# Nanobody substitutions against a Pandoraea heavy metal transporter

The target is a heavy metal transporter from Pandoraea, possibly just one domain of it.

Target sequence: MIGSRQKGYRSSGSPPDSPNLEPVGQLLKEYIMQVQVEGMSCGHCVKAVTRAITERDAAAKVNVDLGAGRVDVDSRLSPAEVTAAIADAGYTVKGTN

Starting nanobody, numbered sequentially rather than by an antibody scheme: QVQLVESGGGVVQAGGSLRLSCAASGSDGRMVYAAWYRQAPGNVRRLVAAIDTDDGSINYEDSVRGRFTISRDNAENTVSLQMNSLKPEDTAIYYCNVLLEDSEKGTFQMSWGQGTQVTVSS

Backbone model:
């Protein structure tokens, strides 16, 4: 999902064939958040966490590695909002990237 | 790589019926949760119906309760939405949303379909 667009092969202060430059200010990178979650031990936990996130952003994409306790969130939500969603589901966030 | 294929949308007269289907392909994962969302023009995407395939619980948005039925077919890894007594306010793009479990790896992936248009004319 994370895309990098190739537009040219020259620098911006030179002819337009500058190296691969992306427009500043477009924020084209998807915000993918990696969250460590304590207490998530089963499939029911994963469904609860996932639903809590999609209730706040119904366009979010969520991947969970249960053994690692890791939740990857591609969403417009901030880390604080994701943490709050997970806390409301009853789980503790140990850290975010 | 999981791909969700939605079908069954279209144009129908008020009072009519449509059946949406969403099939997960490219994955050997088990569908543990499935849902339909809809997005009317100028609005956010909202839940219409969801099914928890482990305990069988089903949830419907109040405005569709009694008219829409969500169901799942494990053999085809498919979720469907039967929509009866359709009203103009049901007009929207409908998206399927599924959570697939890879029990060998202990991983879960949430995926969205591309959306299918439903238009109900009066």
């Amino acid at each position: 999902m994370i895309g990098s667009r190739q537009k040219g092969y020259r620098s911006s202060g030179s002819p337009p064939d500058s190296p691969n430059l992306e427009p500043v200010g477009q924020l084209l990178k998807e915000y993918i958040m990696q969250v460590q979650v304590e207490g998530m031990s089963c499939g029911h936990c994963v469904k609860a966490v996932t639903r809590a996130i999609t209730e706040r952003d119904a366009a979010a994409k969520v991947n969970v590695d249960l053994g690692a306790g890791r939740v990857d969130v591609d969403s417009r939500l901030s880390p604080a909002e994701v943490t709050a969603a997970i806390a409301d589901a009853g789980y503790t966030v140990k850290g975010t990237n | 790589q999981v791909q969700l294929v939605e079908s069954g949308g279209g144009v129908v007269q008020a009072g009519g019926s449509l059946r949406l289907s969403c099939a997960a392909s490219g994955s050997d994962g088990r569908m543990v949760y499935a849902a339909w969302y809809r997005q009317a023009p100028g609005n956010v995407r909202r839940l219409v119906a969801a099914i928890d395939t482990d305990d069988g619980s089903i949830n419907y948005e109040d405005s569709v309760r009694g008219r829409f039925t969500i169901s799942r077919d494990n053999a085809e890894n498919t979720v469907s939405l039967q929509m009866n007594s359709l009203k103009p306010e049901d007009t929207a793009i409908y998206y399927c949303n599924v959570l697939l479990e890879d029990s060998e790896k202990g991983t879960f992936q949430m995926s969205w379909g591309q959306g299918t248009q439903v238009t109900v004319s009066s």

All structures and binding effects here are computational predictions, not experimental measurements.

## CDR3 and the target's strand

The binder's F108 packs against target G43, V46, V64 and L66, and its M110 against target T50, T54 and V62. Their backbones hydrogen-bond to those of V64 and V62, respectively. What follows from F to K at position 108 with M to V at position 110?

Result: The mutant is computed to be strongly unfavorable and has no reliable binding pose. Lysine brings charge to a nonpolar patch and valine has less reach than methionine, so either could be responsible.

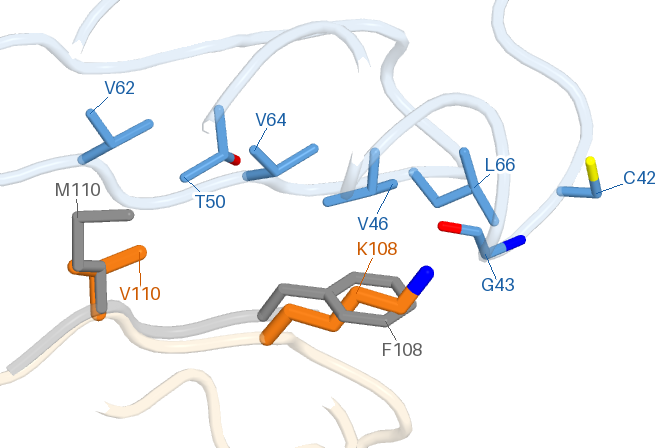
Substitutions at 108 and 110, overlaid on the parent pose near target V46, T50, V62 and V64, with old side chains gray, new ones orange and target residues blue. Only one of the repeated predictions is pictured each time, with dashes for its possible hydrogen bonds; the description keeps to bonds found in a majority of the models.

In CDR3, L99 rests against target K47, while F108 covers the patch around target V46. How does the binder fare with L to A at position 99 and F to L at position 108?

Result: The calculation heavily disfavors the pair and finds no dependable pose. Both substitutions shrink hydrophobic side chains, possibly leaving gaps, but their effects are not separated here.

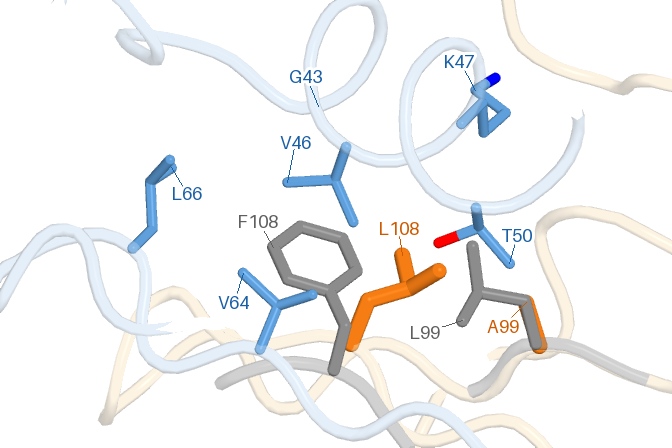
A99 and L108 overlaid on the parent pose, near target V46, K47 and V64.

The binder's L100, also in CDR3, makes no consistent contact with the target. What does L to F at position 100 do?

Result: This substitution is expected to enhance affinity, and the mutant becomes the parent sequence. F100 makes no consistent contact either, so the contacts do not explain the gain.

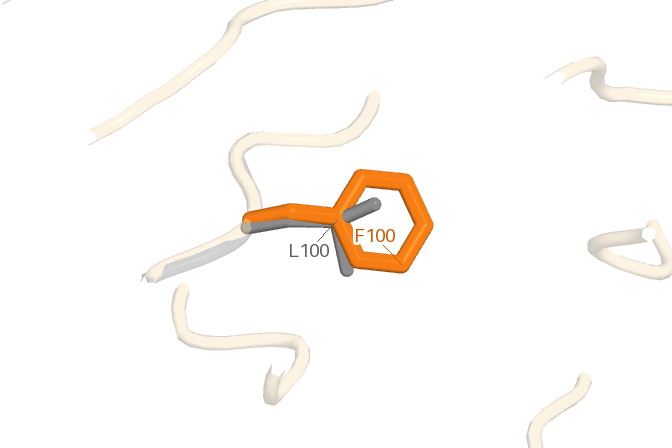
L to F at position 100, with no target residue close enough to draw.

## Across the CDR loops

In CDR1, V32 packs against target K47 and hydrogen-bonds to it through the backbone. What is the effect of V to N at position 32?

Result: Affinity is expected to fall sharply, and no trustworthy pose emerges. Lysine has a hydrocarbon stem beneath its charged tip, which valine probably suits better than a polar side chain does.

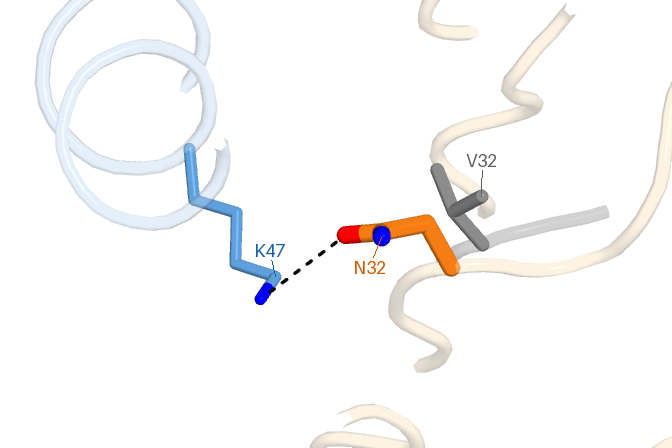
V to N at position 32, beside target K47.

S57 in CDR2 has no lasting target contact, while G106 in CDR3 forms a backbone hydrogen bond with target L66. What happens with S to T at position 57 and G to N at position 106?

Result: The pair is computed to be favorable, and both substitutions join the parent sequence. N106 keeps the backbone bond and adds packing against L66, whereas T57 still lacks a lasting contact. The added packing may help, though neither substitution is tested alone.

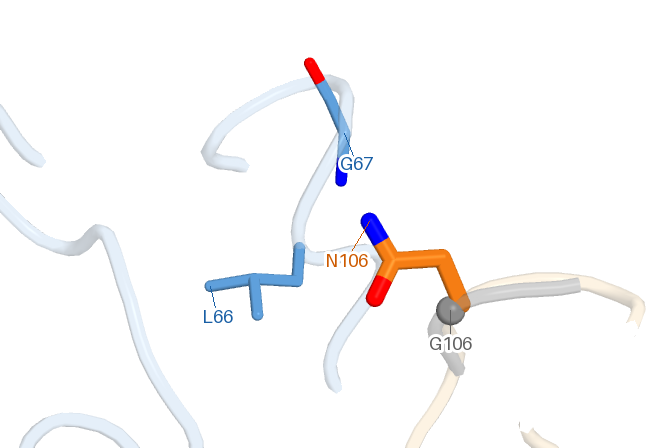
G to N at position 106, beside target L66 and G67.

The binder's E101 has no regular target partner, but its M110 now lies against target T50, T54, K61 and V62. How do E to D at position 101 and M to D at position 110 compare with the parent sequence?

Result: They are strongly disfavored by the calculation, which cannot place the binder with confidence. A short, charged aspartate seems a poor replacement for methionine's long nonpolar chain, although D101 may also contribute.

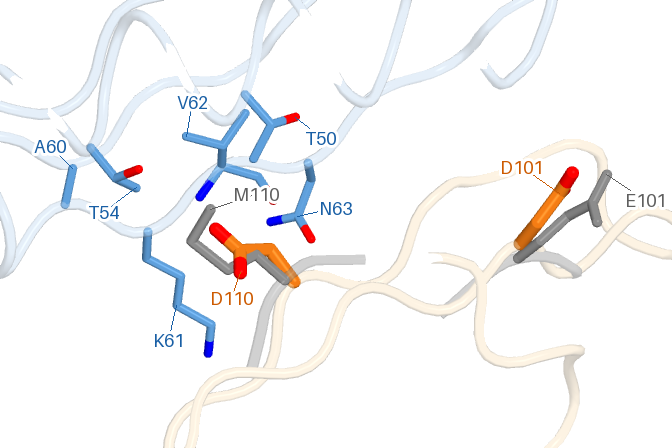
D101 and D110 overlaid on the parent pose, near target T50, T54, K61 and V62.

D54 in CDR2 forms a salt bridge with target K47. What comes of D to N at position 54?

Result: A large loss of affinity is predicted, with no reliable pose. Asparagine keeps roughly the shape of aspartate but lacks its charge, suggesting that the attraction to K47 matters.

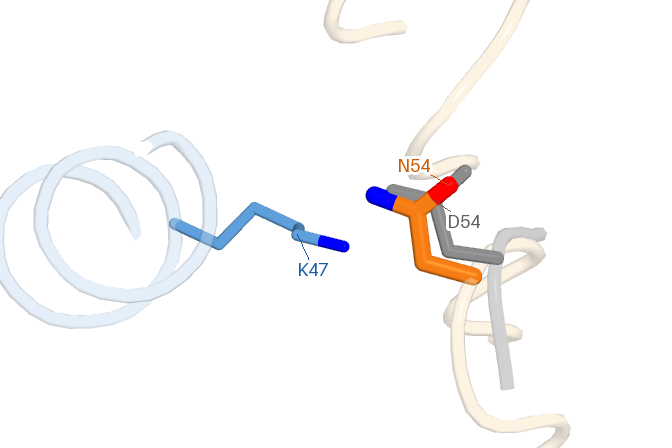
D to N at position 54, overlaid on the parent pose beside target K47.

## Around target V64 and K47

The ring of binder F108 sits against target G43, V46, V64 and L66. What does F to L at position 108 do by itself?

Result: Even alone, it is computed to be highly unfavorable, leaving the pose uncertain. Hydrophobicity is apparently not enough. Target G43 has no side chain, and a broad, flat ring may fill the space beside it better than leucine can.

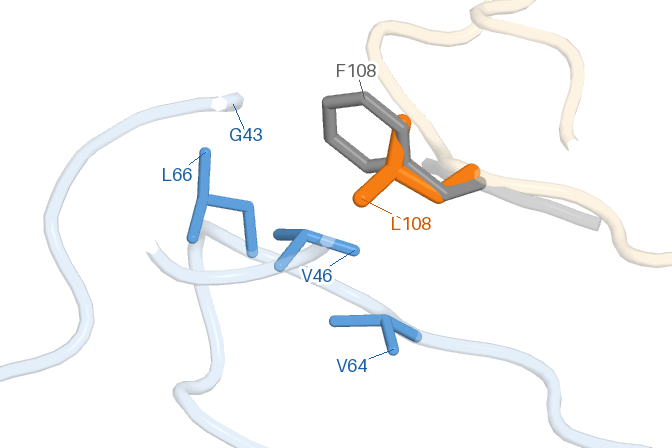
F to L at position 108, overlaid on the parent pose near target G43, V46, V64 and L66.

Beside F108 and its hydrophobic patch, the binder's Q109 only grazes target V62 and N63. How does a mutant with F to I at position 108 and Q to L at position 109 perform?

Result: The calculation disfavors it by a wide margin and yields no convincing pose. Losing the ring is a plausible cause, as with leucine, but the effect of L109 remains unknown.

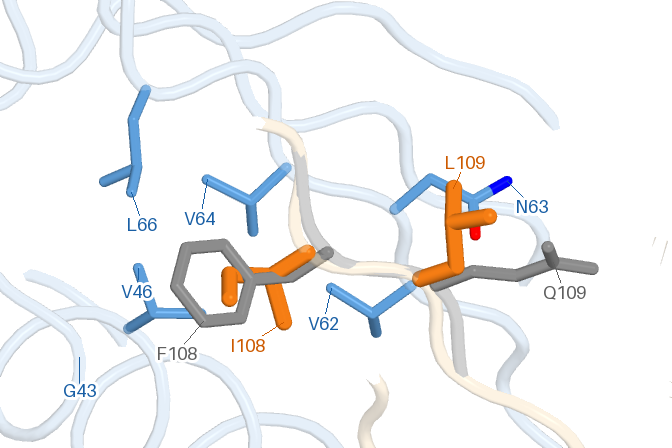
I108 and L109 near target V46, V62, N63 and V64.

Binder residues V32 and D52 both pack against target K47, V32 adding a backbone hydrogen bond and D52, in CDR2, a salt bridge. What follows from V to S at position 32 with D to N at position 52?

Result: This mutant is expected to reduce affinity greatly. S32 loses the hydrogen bond and only brushes K47, while N52 keeps the packing without the salt bridge. Binder M110 gains a backbone hydrogen bond to target N63, which apparently cannot offset the looser hold on K47.

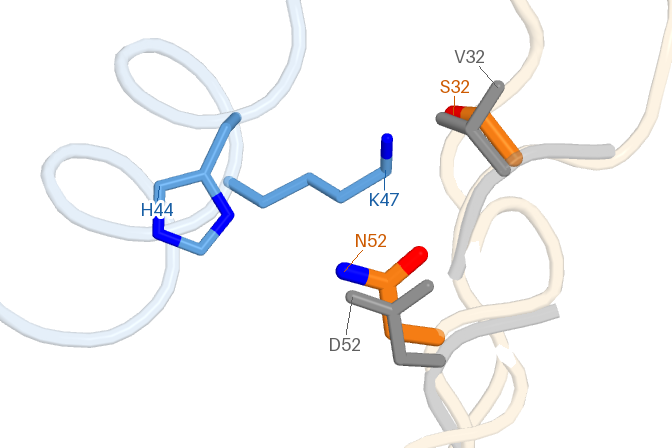
S32 and N52 near target H44 and K47.

## Position 110, between the target's helix and strand

Binder M110 reaches from the target's strand residues K61 and V62 to its helix residues T50 and T54. What is the effect of M to F at position 110?

Result: The substitution is computed to be very unfavorable, and no pose is well supported. A rigid ring may not fit a space that a slender, flexible methionine can follow.

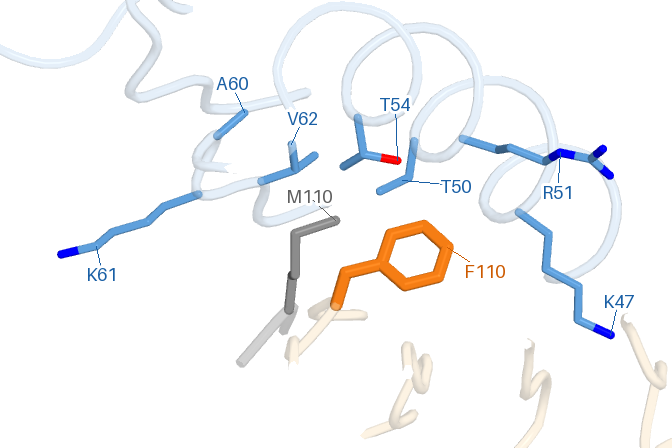
M to F at position 110, near target T50, T54, K61 and V62.

The parent sequence keeps M110, packed against those same residues and backbone-bonded to target V62. What about M to Q at position 110?

Result: Glutamine is strongly disfavored by the calculation. It retains the backbone bond and the packing on T50 and V62, and adds hydrogen bonds to T54 and the V62 backbone, but no longer packs on T54 or K61. Elsewhere, binder Y37 trades its hydrogen bond to target T54 for packing, and binder Y33 meets target R51. The new bonds probably do not repay the cost of burying a polar amide in place of methionine.

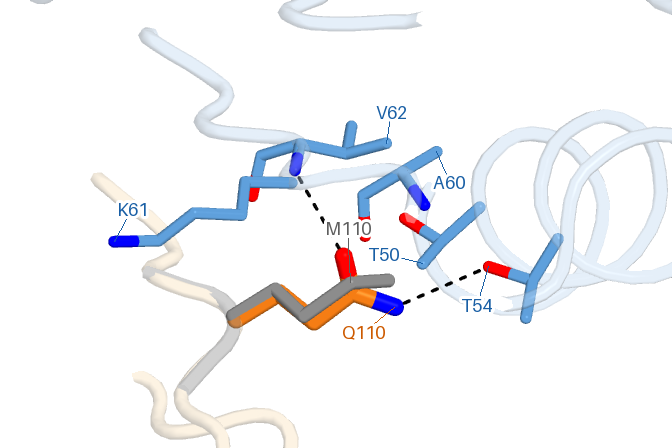
M to Q at position 110, near target T50, T54, K61 and V62.

## The loops around target K47

G29 in CDR1 has no persistent contact with the target. What happens with G to A at position 29?

Result: The calculation favors this mutant, which becomes the parent sequence. A29 also lacks a persistent contact, though binder M110 gains a backbone hydrogen bond to target N63. Alanine might steady the loop by limiting backbone freedom, but the contacts do not establish a cause.

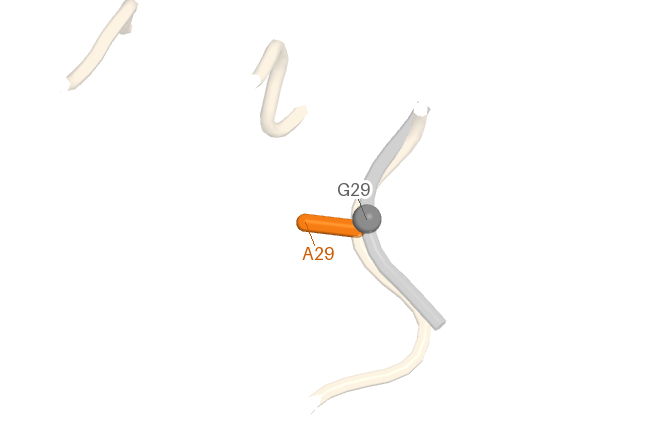
G to A at position 29, with no target residue near enough to show.

Y33 in CDR1 lies against target K47, and binder N106 packs on and backbone-bonds to target L66. How does the binder respond to Y to R at position 33 and N to D at position 106?

Result: Affinity is expected to drop steeply, and the pose becomes unreliable. Arginine could be repelled by target K47 and R51, while aspartate puts a charge beside nonpolar L66. Either might account for the loss.

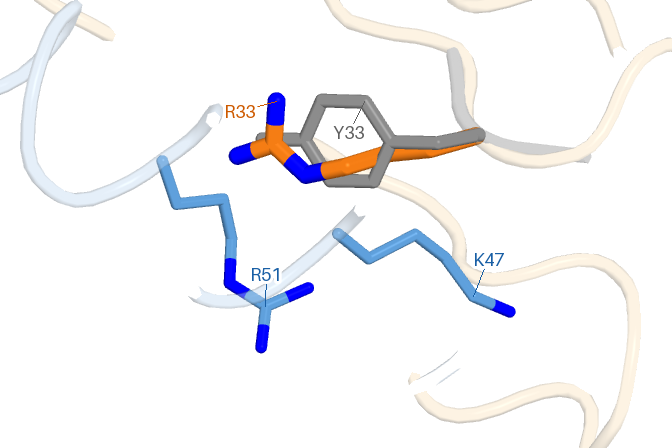
Y to R at position 33, overlaid on the parent pose near target K47 and R51.

Binder D54 still supplies a salt bridge to target K47. What does D to P at position 54 bring?

Result: Proline is computed to be markedly unfavorable, with no credible pose. Like asparagine, it removes the negative charge, which is the likely shared cause, and it may also distort CDR2.

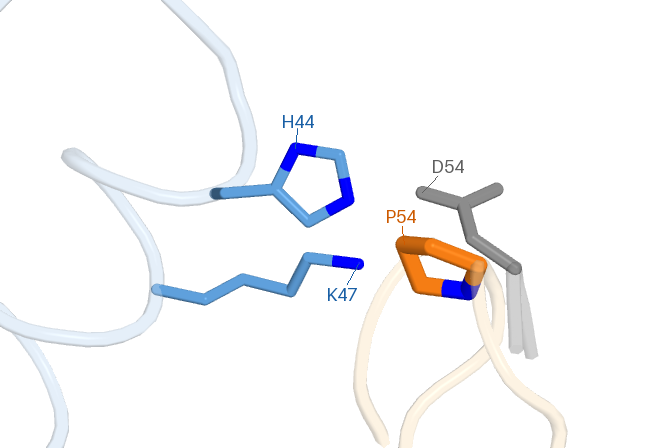
D to P at position 54, overlaid on the parent pose near target H44 and K47.

The binder's L99 packs against target K47. How does L to F at position 99 fare?

Result: The calculation weighs heavily against it and settles on no dependable pose. The ring may crowd the target's helix. Together with the earlier alanine mutant, this hints at a preference for medium size, although that mutant also changed position 108.

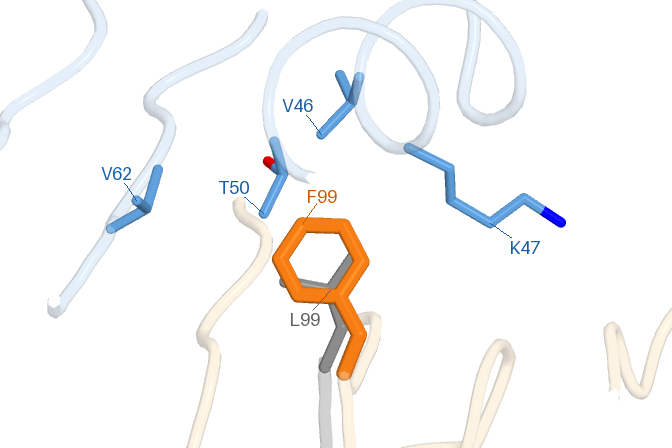
L to F at position 99, near target V46, K47 and T50.

Binder D52 packs on and forms a salt bridge with target K47, while binder N106 contacts target L66 through packing and a backbone bond. What comes of D to N at position 52 with N to T at position 106?

Result: The pair is expected to reduce affinity substantially, and no reliable pose is found. Both mutants carrying N52 fare poorly, consistent with a need for charge there, but each includes another substitution.

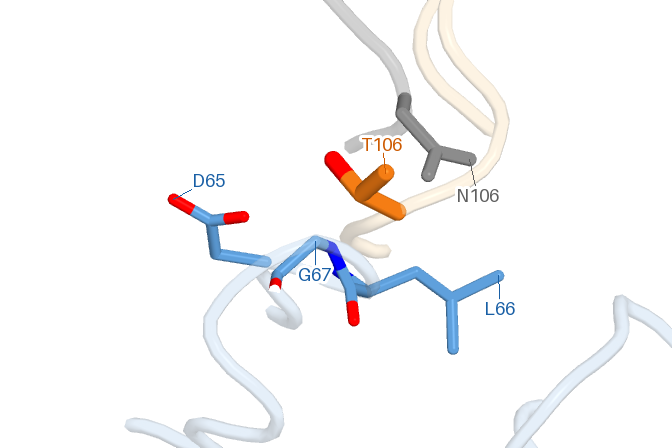
N to T at position 106, overlaid on the parent pose near target D65, L66 and G67.

## The whole interface

The best design carries G to A at position 29, S to T at position 57, L to F at position 100 and G to N at position 106. The calculation strongly favors it over the starting nanobody and models its interface with confidence.

Final sequence: QVQLVESGGGVVQAGGSLRLSCAASGSDARMVYAAWYRQAPGNVRRLVAAIDTDDGTINYEDSVRGRFTISRDNAENTVSLQMNSLKPEDTAIYYCNVLFEDSEKNTFQMSWGQGTQVTVSS

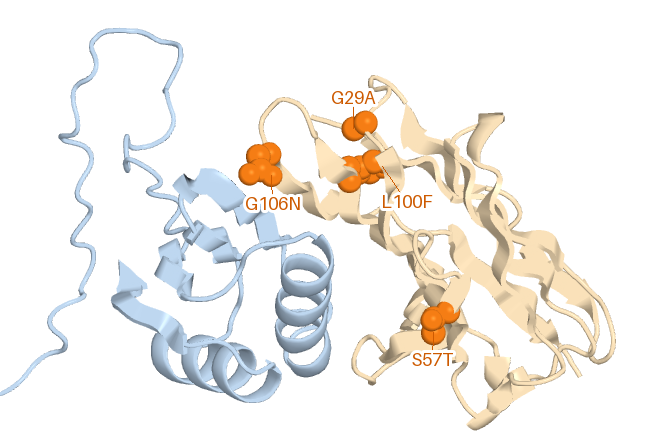
The final complex, with the target pale blue, the binder pale orange and side chains that differ from the start as orange spheres.

The predictions favor a CDR3 that pairs its backbone with target V62, V64 and L66 through binder positions 110, 108 and 106. They favor an aromatic ring at 108, flexible nonpolar methionine at 110 and, less certainly, asparagine at 106. Around target K47, they favor negative charge at binder position 54 and probably 52, with packing from V32, L99 and probably Y33. Framework residues Y37, R45 and W112, left unchanged throughout, meet the target around A58.

The predictions argue against removing the ring at 108, placing bulky or polar groups at 110, enlarging 99, making 32 polar or neutralizing the aspartates facing K47. The predicted gains come from positions on the margins or out of contact, with the central side chains preserved.